The target is ribosomal-protein-serine acetyltransferase from Alphaproteobacteria, possibly a single domain of it.

Target sequence: MDDTKYNHGIEILIAAFYEAFDNRGGRTVQVDKLRDMFLPEAIVTRSTGIEVDTMTVDSFITPRMRMLSDGTLTDFHEWESGARTFLLRDIACCFSTYEKCGFHKVTPYDGRN

Starting minibinder: MILYFYAFPILLPDKGSAGIFGKKRKELKIVYLIEVEAKITEEEYDKLSEKILEKVKEALDELD

In silico complex, binder last:
Amino acid sequence: MDDTKYNHGIEILIAAFYEAFDNRGGRTVQVDKLRDMFLPEAIVTRSTGIEVDTMTVDSFITPRMRMLSDGTLTDFHEWESGARTFLLRDIACCFSTYEKCGFHKVTPYDGRN
Amino acid sequence: MILYFYAFPILLPDKGSAGIFGKKRKELKIVYLIEVEAKITEEEYDKLSEKILEKVKEALDELD
């Protein structure tokens, strides 16, 4: 089987994933495009090295898009710095390293004070 | 150096006749997303990616 035939499509999908969070210049974040990239039953896991949280697609998307839309996080974007792709039967597992930049406003109600 | 990454387990569309009945199965879709927000070296990244591949494999076995 030619395992490399999906590489371009994977690159497009991941680039669109990072672009969905881009609010530079007041641009509207792409909530619907981001949600459509996932299977409805997909699970999102976040690890900080200390804590592991498991969430739904919507519980991953909604708080982040709120921050990017309500002035909390401005001129934000992420970009891929490297990628490795492994094939696991009918799944391509891509590890995508990234960098990010933006301006975070401290609010009195977010618990980071 | 601070290194952040996502693991994107992506469903491949090449499932035989599925393209005839399940157009969304023909498209690349994210089935898991793993976000790692940790300060790690490239060596630690290699080790973590191996662990994550094993977890993805376990999740695939649950679908069977």
């Amino acid at each position: 089987m030619d395992d490399t035939k999906y590489n371009h499509g994977i690159e497009i999908l991941i680039a669109a994933f990072y672009e969905a969070f881009d609010n530079r210049g007041g641009r509207t974040v792409q909530v619907d495009k981001l949600r459509d990239m996932f299977l409805p039953e997909a699970i999102v896991t976040r690890s900080t090295g200390i804590e592991v949280d498991t969430m739904t697609v919507d519980s991953f998307i909604t708080p982040r898009m709120r921050m990017l839309s309500d002035g909390t996080l401005t001129d934000f974007h992420e970009w891929e710095s490297g990628a490795r792709t492994f094939l696991l039967r009918d799944i391509a597992c891509c590890f995508s390293t990234y960098e990010k930049c933006g301006f975070h406003k401290v609010t009195p109600y977010d618990g980071r004070n | 150096m601070i290194l952040y990454f996502y693991a994107f387990p992506i469903l491949l569309p090449d499932k035989g006749s599925a393209g005839i009945f399940g157009k969304k199965r023909k498209e690349l879709k994210i089935v898991y997303l793993i976000e790692v927000e940790a300060k790690i070296t490239e060596e630690e990244y290699d080790k973590l990616s191996e662990k994550i591949l094993e977890k993805v494999k376990e999740a695939l076995d649950e679908l069977d």

All structures here are models, and every verdict on binding is computed from them rather than measured.

## Variant 1: Y4K, Y6K, L33Y, S49M

Together, these substitutions are predicted to be strongly beneficial. In the binder's first strand, Lys6 keeps the tyrosine's packing against target Phe17, Tyr18 and Tyr98 and adds a salt bridge to target Glu78. Lysine suits such a spot because its hydrocarbon stem can lie along aromatic rings while its tip reaches an acid. Binder Lys4 retains the backbone hydrogen bond to target Tyr98 but loses contact with Lys100.

In the second strand, binder Tyr33 puts a ring against the same hydrophobic target residues that leucine touched: Phe17, Phe38, Val44 and Phe60. On the binder's helix, Met49 reaches target Arg84 as well as Phe95, where serine touched only Phe95. No single change can take the credit, and all four carry forward in the current lead.

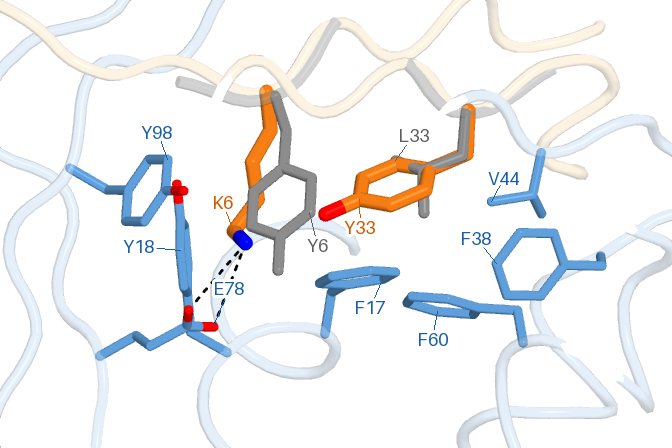
Y6K and L33Y near target Phe17, Tyr18, Phe38, Phe60 and Glu78, with old side chains gray, new ones orange and target residues blue. In every panel, a dashed line is a polar contact in that particular model; the text goes by what most predictions agree on, which may be fewer bonds.

## Variant 2: K39W, M49W

This pair is predicted to be very harmful. Binder position 39, in the second strand, has no lasting target contact as either residue. Binder Trp49 keeps methionine's contacts with target Arg84 and Phe95 and spreads onto Thr85 and Phe86, while binder Pro9, Leu11 and Leu53 each lose some packing. A rigid indole may disturb how the helix sits on the target's sheet, though K39W could also contribute. Neither is kept.

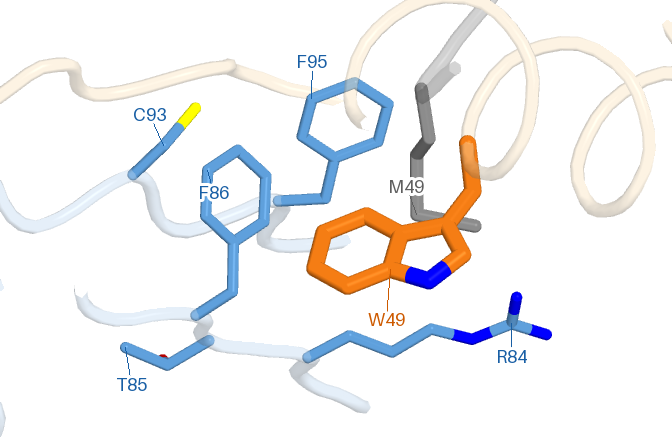
M49W beside target Arg84, Thr85, Phe86 and Phe95.

## Variant 3: L63M

The prediction for L63M is neutral. Neither leucine nor methionine touches the target steadily from this end of the binder's helix, so a conservative swap plausibly matters little. A salt bridge appears between binder Lys29 and target Asp36 without shifting the outcome, and Leu63 stays.

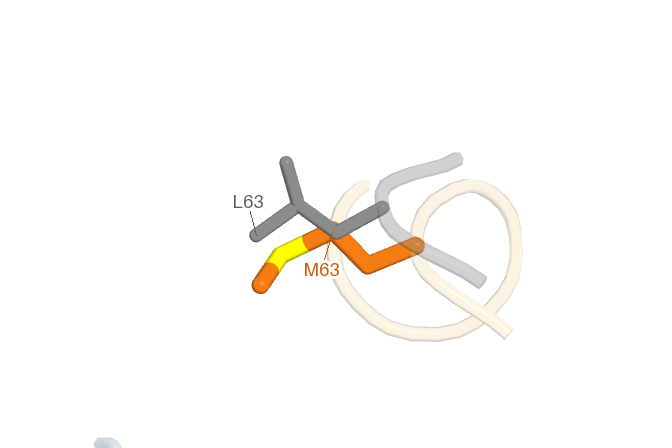
L63M, with no target residue near enough to draw.

## Variant 4: K6F, P13E

These two are predicted to be deleterious. The salt bridge from binder Lys6 to target Glu78 is gone, and Phe6 instead packs against target Ile14, Phe17 and Ser96 and pairs its backbone with Cys94, the place binder Phe8 holds in the current lead. Binder Ile2 likewise takes over from Lys4 opposite target Tyr98, so the strand appears to have slipped by two residues. In the following loop, binder Glu13 loses proline's contact with target Tyr6. The altered register may explain the decline, and both substitutions are dropped.

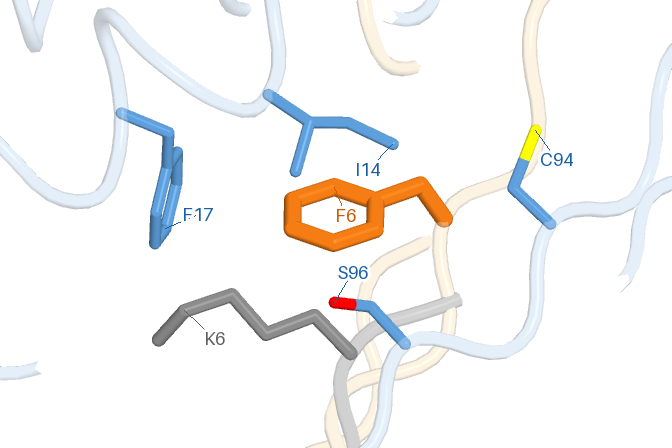
K6F near target Ile14, Phe17, Cys94 and Ser96, with the old binder overlaid on the new pose.

## Variant 5: L12D, V36Q, Y45H, L53E

This set is predicted to be severely harmful, and the binder has no reliable modelled placement. In the current lead, the binder's loop residue Leu12 lies against target Tyr6, Asp90, Ile91 and Ala92, and its helix residue Leu53 covers target Phe86, Leu88, Cys93 and Phe95. Binder Tyr45 rests on target Phe95 and Thr97, while Val36 only grazes the target. Putting carboxylates into two largely hydrophobic sites is a likely cause, since burying charge is costly, but the four effects cannot be separated. None is kept.

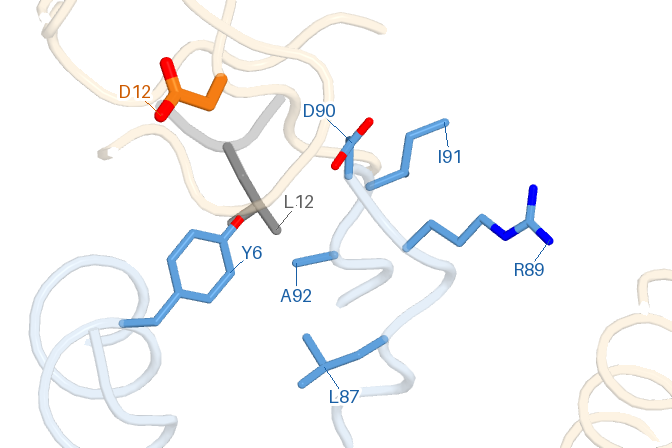
L12D with target Tyr6, Leu87, Asp90, Ile91 and Ala92.

## Variant 6: K4Y, L12F

The combination is predicted to be harmful. Restoring binder Tyr4 recovers packing on target Lys100, and binder Phe12 adds target Leu87 to leucine's contacts. Meanwhile, binder Leu11 loses target Ile91, and binder Glu37 sits near the like-charged target Glu78. The phenyl ring may fit the loop site less well, or lysine may be preferable at position 4. The current lead is unchanged.

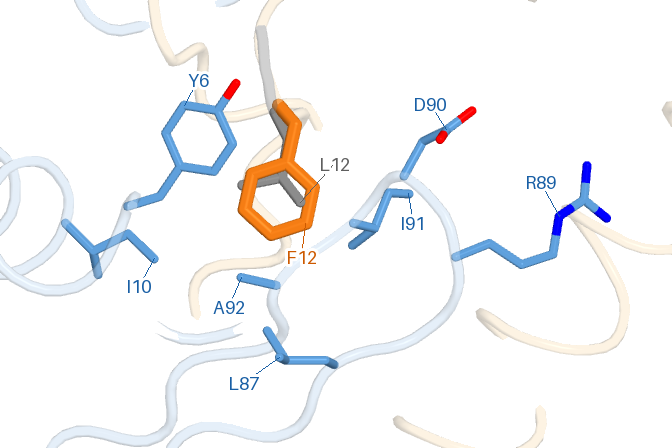
L12F among target Tyr6, Leu87, Asp90, Ile91 and Ala92.

## Variant 7: Y33W

On its own, Y33W is predicted to be deleterious. Binder Trp33 preserves tyrosine's packing and its backbone hydrogen bonds to target Ile43 and Thr45, and extends to target Phe21 and Ile61. Binder Ile30, however, shifts from target Phe17 to Leu13. The pocket seems to take a single ring more comfortably than an indole, even though the indole touches more of it. Tyr33 stays.

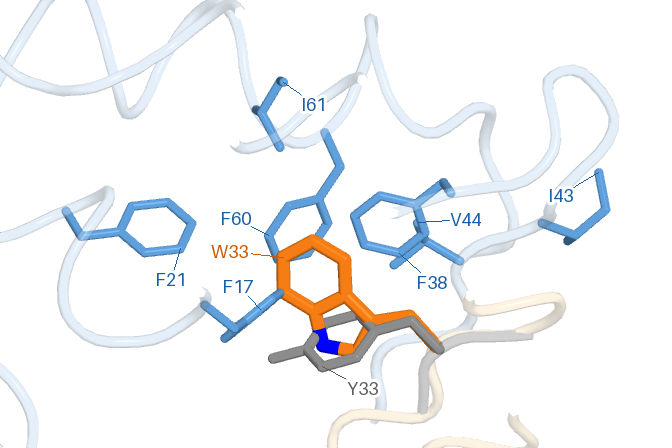
Y33W among target Phe17, Phe21, Phe38, Val44, Phe60 and Ile61.

## Variant 8: M49F

Phenylalanine here is predicted to be strongly deleterious. Binder Phe49 adds target Phe86 to methionine's contacts with Arg84 and Phe95, but binder Leu53 comes away from target Leu88 and Cys93, and binder Pro9 also loses Cys93. This echoes the variant containing M49W, now with position 49 isolated. Flexible methionine can probably settle between helix and sheet where a ring props them apart, and it remains in the current lead.

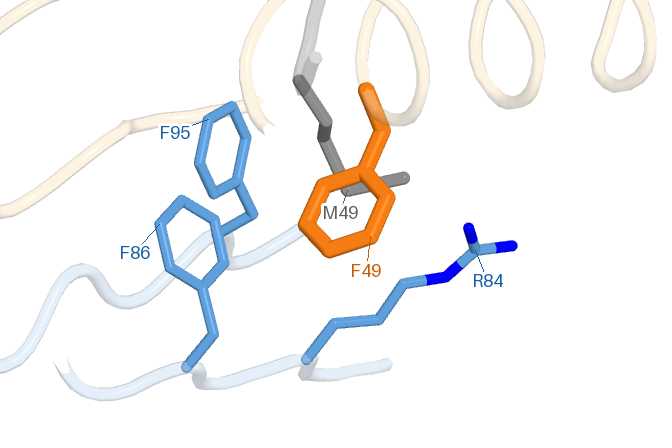
M49F against target Arg84, Phe86 and Phe95.

## Variant 9: L12K, Y33T, K39I, Y45L

A large harmful effect is predicted for this group. Binder Lys12 hydrogen-bonds to the backbone of target Arg89 but gives up leucine's packing on Ile91 and Ala92. Binder Thr33 maintains strand pairing and touches target Val44, yet no longer reaches Phe17, Phe38 or Phe60. Binder Leu45 loses target Phe95 and only brushes Thr97, and position 39 still has no steady contact. Lost hydrophobic burial at 12 and 33 is a reasonable but unproven explanation, and the group is discarded.

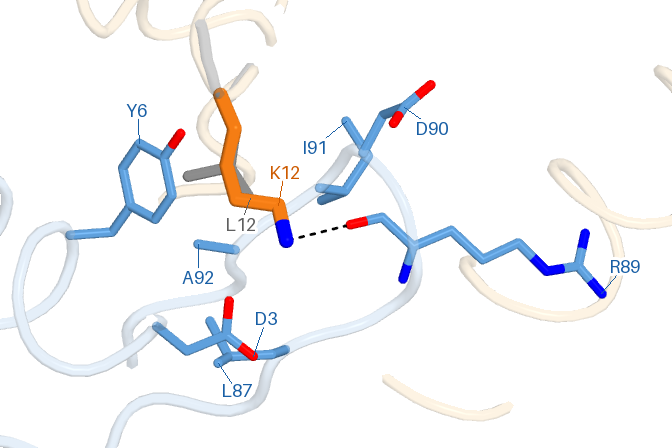
L12K near target Tyr6, Arg89, Asp90, Ile91 and Ala92.

## Variant 10: F8Y, L12V

These modest chemical changes are predicted to be harmful. In the first strand, binder Tyr8 still packs on target Ile14 and Phe17 but trades Ser96 for Cys94, and binder Lys6 loses target Phe17. The shorter binder Val12 no longer reaches target Ile91. Either a hydroxyl in a hydrophobic site or an underfilled loop site could be responsible. Phe8 and Leu12 stay.

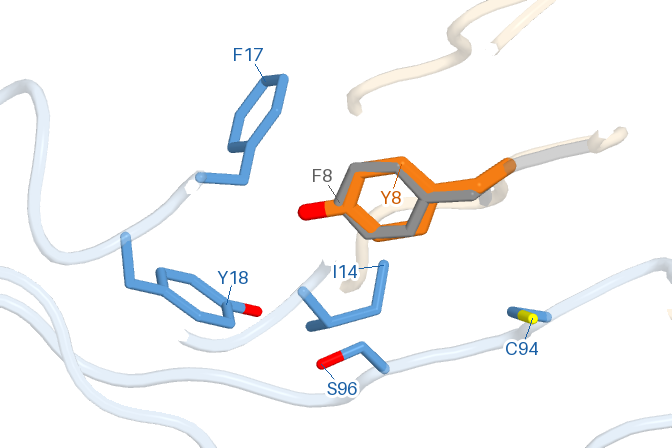
F8Y beside target Ile14, Phe17, Cys94 and Ser96.

## Variant 11: L28H, K57E

This pair is predicted to be harmless. In the loop before the binder's second strand, His28 keeps leucine's contact with target Gly9 but not Ile10. Binder position 57, on the helix, only skims target Leu88 with either charge. Both sites look peripheral, which may explain the tolerance, and neither change is adopted.

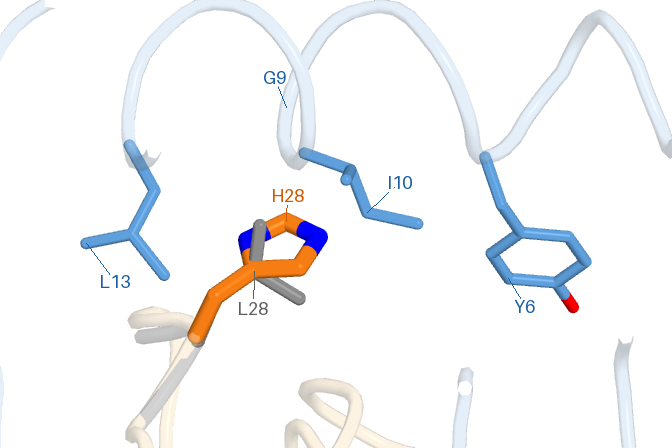
L28H near target Tyr6, Gly9, Ile10 and Leu13.

## Variant 12: Y45W

Enlarging this helix residue is predicted to be deleterious. Binder Trp45 packs on target Phe95 and Thr97 just as tyrosine does, so it gains no new partner, while binder Phe8 loses target Ser96. The contacts give no clear reason for the decline, although the extra bulk may be awkward. The current lead keeps Tyr45.

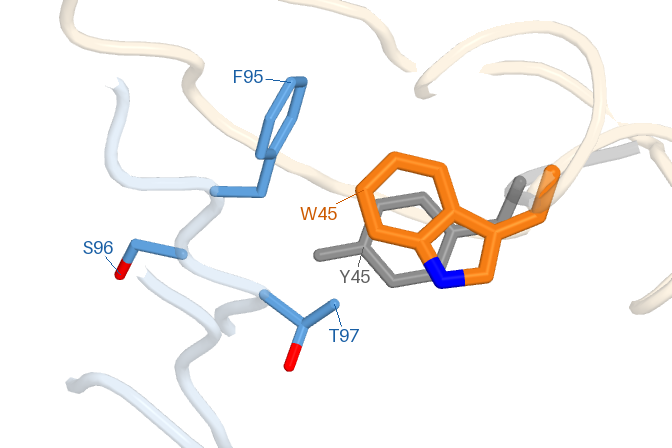
Y45W over target Phe95, Ser96 and Thr97.

## Variant 13: L3R, P9I

These first-strand substitutions are predicted to be helpful. Binder Arg3 packs against target Thr97, which leucine scarcely reached, and binder Ile9 contacts target Cys93 as proline did. Isoleucine favors β-strands and restores the backbone NH that proline lacks, so it may give a more regular strand. Elsewhere, binder Val31 gains a backbone hydrogen bond to target Ile43 and binder Glu35 a salt bridge to target Arg64, although binder Lys6 now lies near that same positive charge. The benefit belongs to the pair, and both enter the current lead.

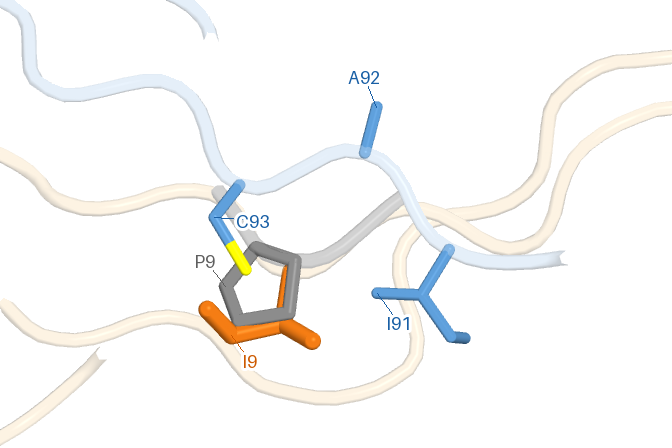
P9I alongside target Ile91, Ala92 and Cys93.

## Variant 14: K29V, E35Y

The predicted effect of these second-strand changes is neutral. Binder Val29 loses lysine's hydrogen bond to the backbone of target Asp36 and packs on Phe38 as well as Leu39. Binder Tyr35 gives up the salt bridges to target Arg46 and Arg64, but keeps its strand pairing and adds packing on target Val44, Thr45, Met55 and Phe60. New packing may roughly offset the lost polar interactions. The current lead stands.

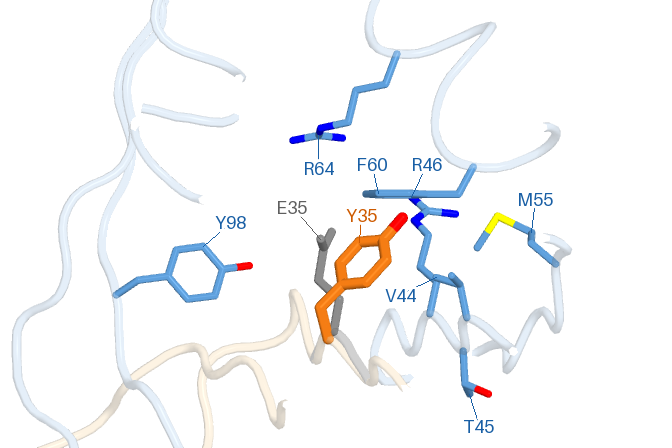
E35Y among target Val44, Arg46, Met55, Phe60 and Arg64.

## Variant 15: L11Q

Glutamine at the end of the binder's first strand is predicted to be harmless. Like leucine, it makes only glancing contact with target Leu39, Asp90 and Ile91, so there is probably little hydrophobic burial to lose. With nothing gained either, Leu11 stays.

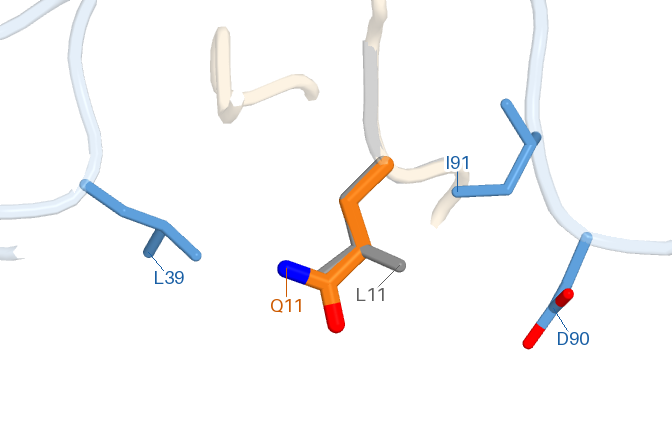
L11Q near target Leu39, Asp90 and Ile91.

## Variant 16: E35P

E35P is predicted to be neutral. Binder Pro35 still packs on target Arg46 and pairs with Ser47, but loses the backbone hydrogen bond to Thr45 and the salt bridges to Arg46 and Arg64. As with tyrosine here, binder Lys6 is no longer close to target Arg64, which may compensate. The salt bridges appear dispensable, though the current lead retains Glu35.

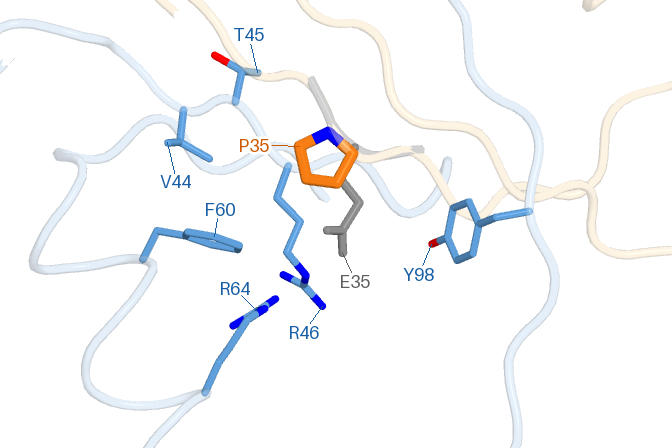
E35P beside target Thr45, Arg46 and Arg64.

## Variant 17: Y45I

This substitution is predicted to be beneficial. Tyrosine packed on target Phe95 and Thr97, whereas binder Ile45 has no steady target contact. Binder Lys4 gains packing on target Lys100 and binder Glu37 on target Tyr98, while binder Met49 and Val56 lose some. The contacts do not really explain the gain. Less bulk might let the binder settle better, which fits the result for Y45W; histidine and leucine appeared only alongside other changes, so they cannot test the idea. Ile45 joins the current lead.

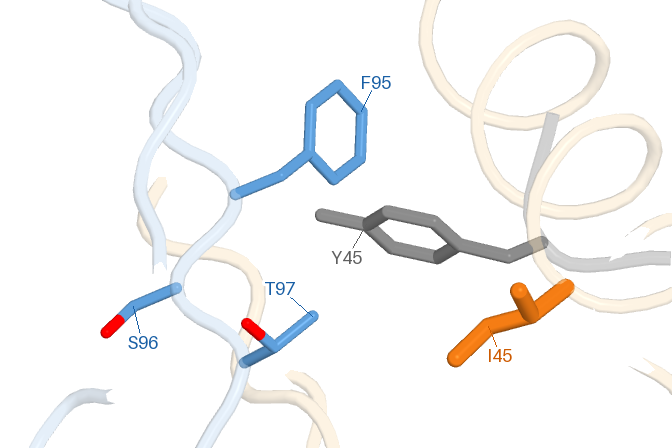
Y45I near target Phe95, Ser96 and Thr97.

## Variant 18: P13V, I34Y, E37I, D64E

Taken together, these are predicted to be harmful. In the second strand, binder Ile37 keeps backbone pairing with target Ser47 and escapes the like charge of Glu78, but loses glutamate's hydrogen bond to Tyr98 and salt bridge to Lys100. Binder Val13 loses target Tyr6, and the terminal Glu64 fails to keep aspartate's salt bridge to target Arg89. Binder Tyr34 packs on target Thr45 and Ser47, where isoleucine hardly touched, but this apparently cannot offset the losses. None carries forward.

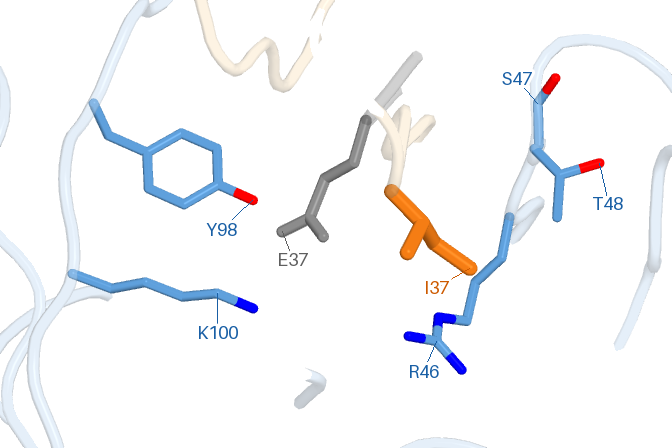
E37I near target Arg46, Ser47, Tyr98 and Lys100.

## What the predictions favor

The best design overall is variant 17, which carries L3R, Y4K, Y6K, P9I, L33Y, Y45I and S49M and is predicted to bind far better than the starting minibinder.

Final sequence: MIRKFKAFIILLPDKGSAGIFGKKRKELKIVYYIEVEAKITEEEIDKLMEKILEKVKEALDELD

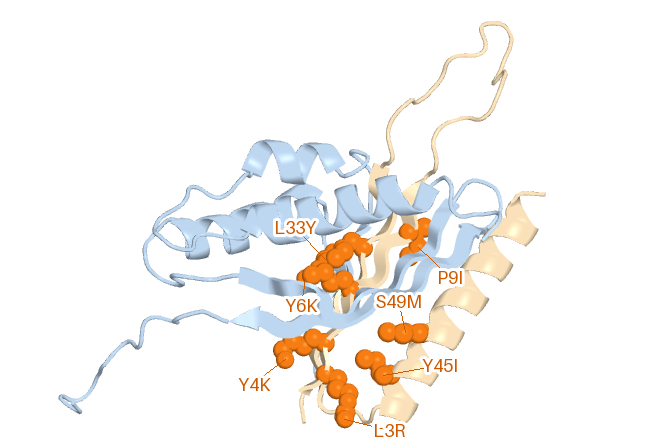
The final complex, with the target pale blue, the binder pale orange and side chains that differ from the start as orange spheres.

The predictions favor a binder that pairs one strand with the target from Asp90 to Tyr98 and another from Met37 to Ser47, with a helix covering target Phe86, Leu88, Cys93 and Phe95. The best model fills the hydrophobic region around target Phe17 with binder Phe8, Ile30 and Tyr33, and places Leu12 against target Tyr6 and Ile91. On the helix, it uses flexible Met49, hydrophobic Leu53 and a compact Ile45. Its charges complement the target's, with binder Lys6 meeting Glu78, Glu37 meeting Lys100 and Asp64 meeting Arg89, although these were changed only in combinations. Binder positions 11, 28, 29, 35, 57 and 63 tolerate the replacements tried.

The clearest things to avoid are aromatic rings at binder position 49 and tryptophan at 33 or 45. Combined variants also caution against charges at 12 or 53, a small residue at 33, and changes that shift the first strand's register. On this target, the predictions favor a side chain that fits its site over one that simply touches more residues.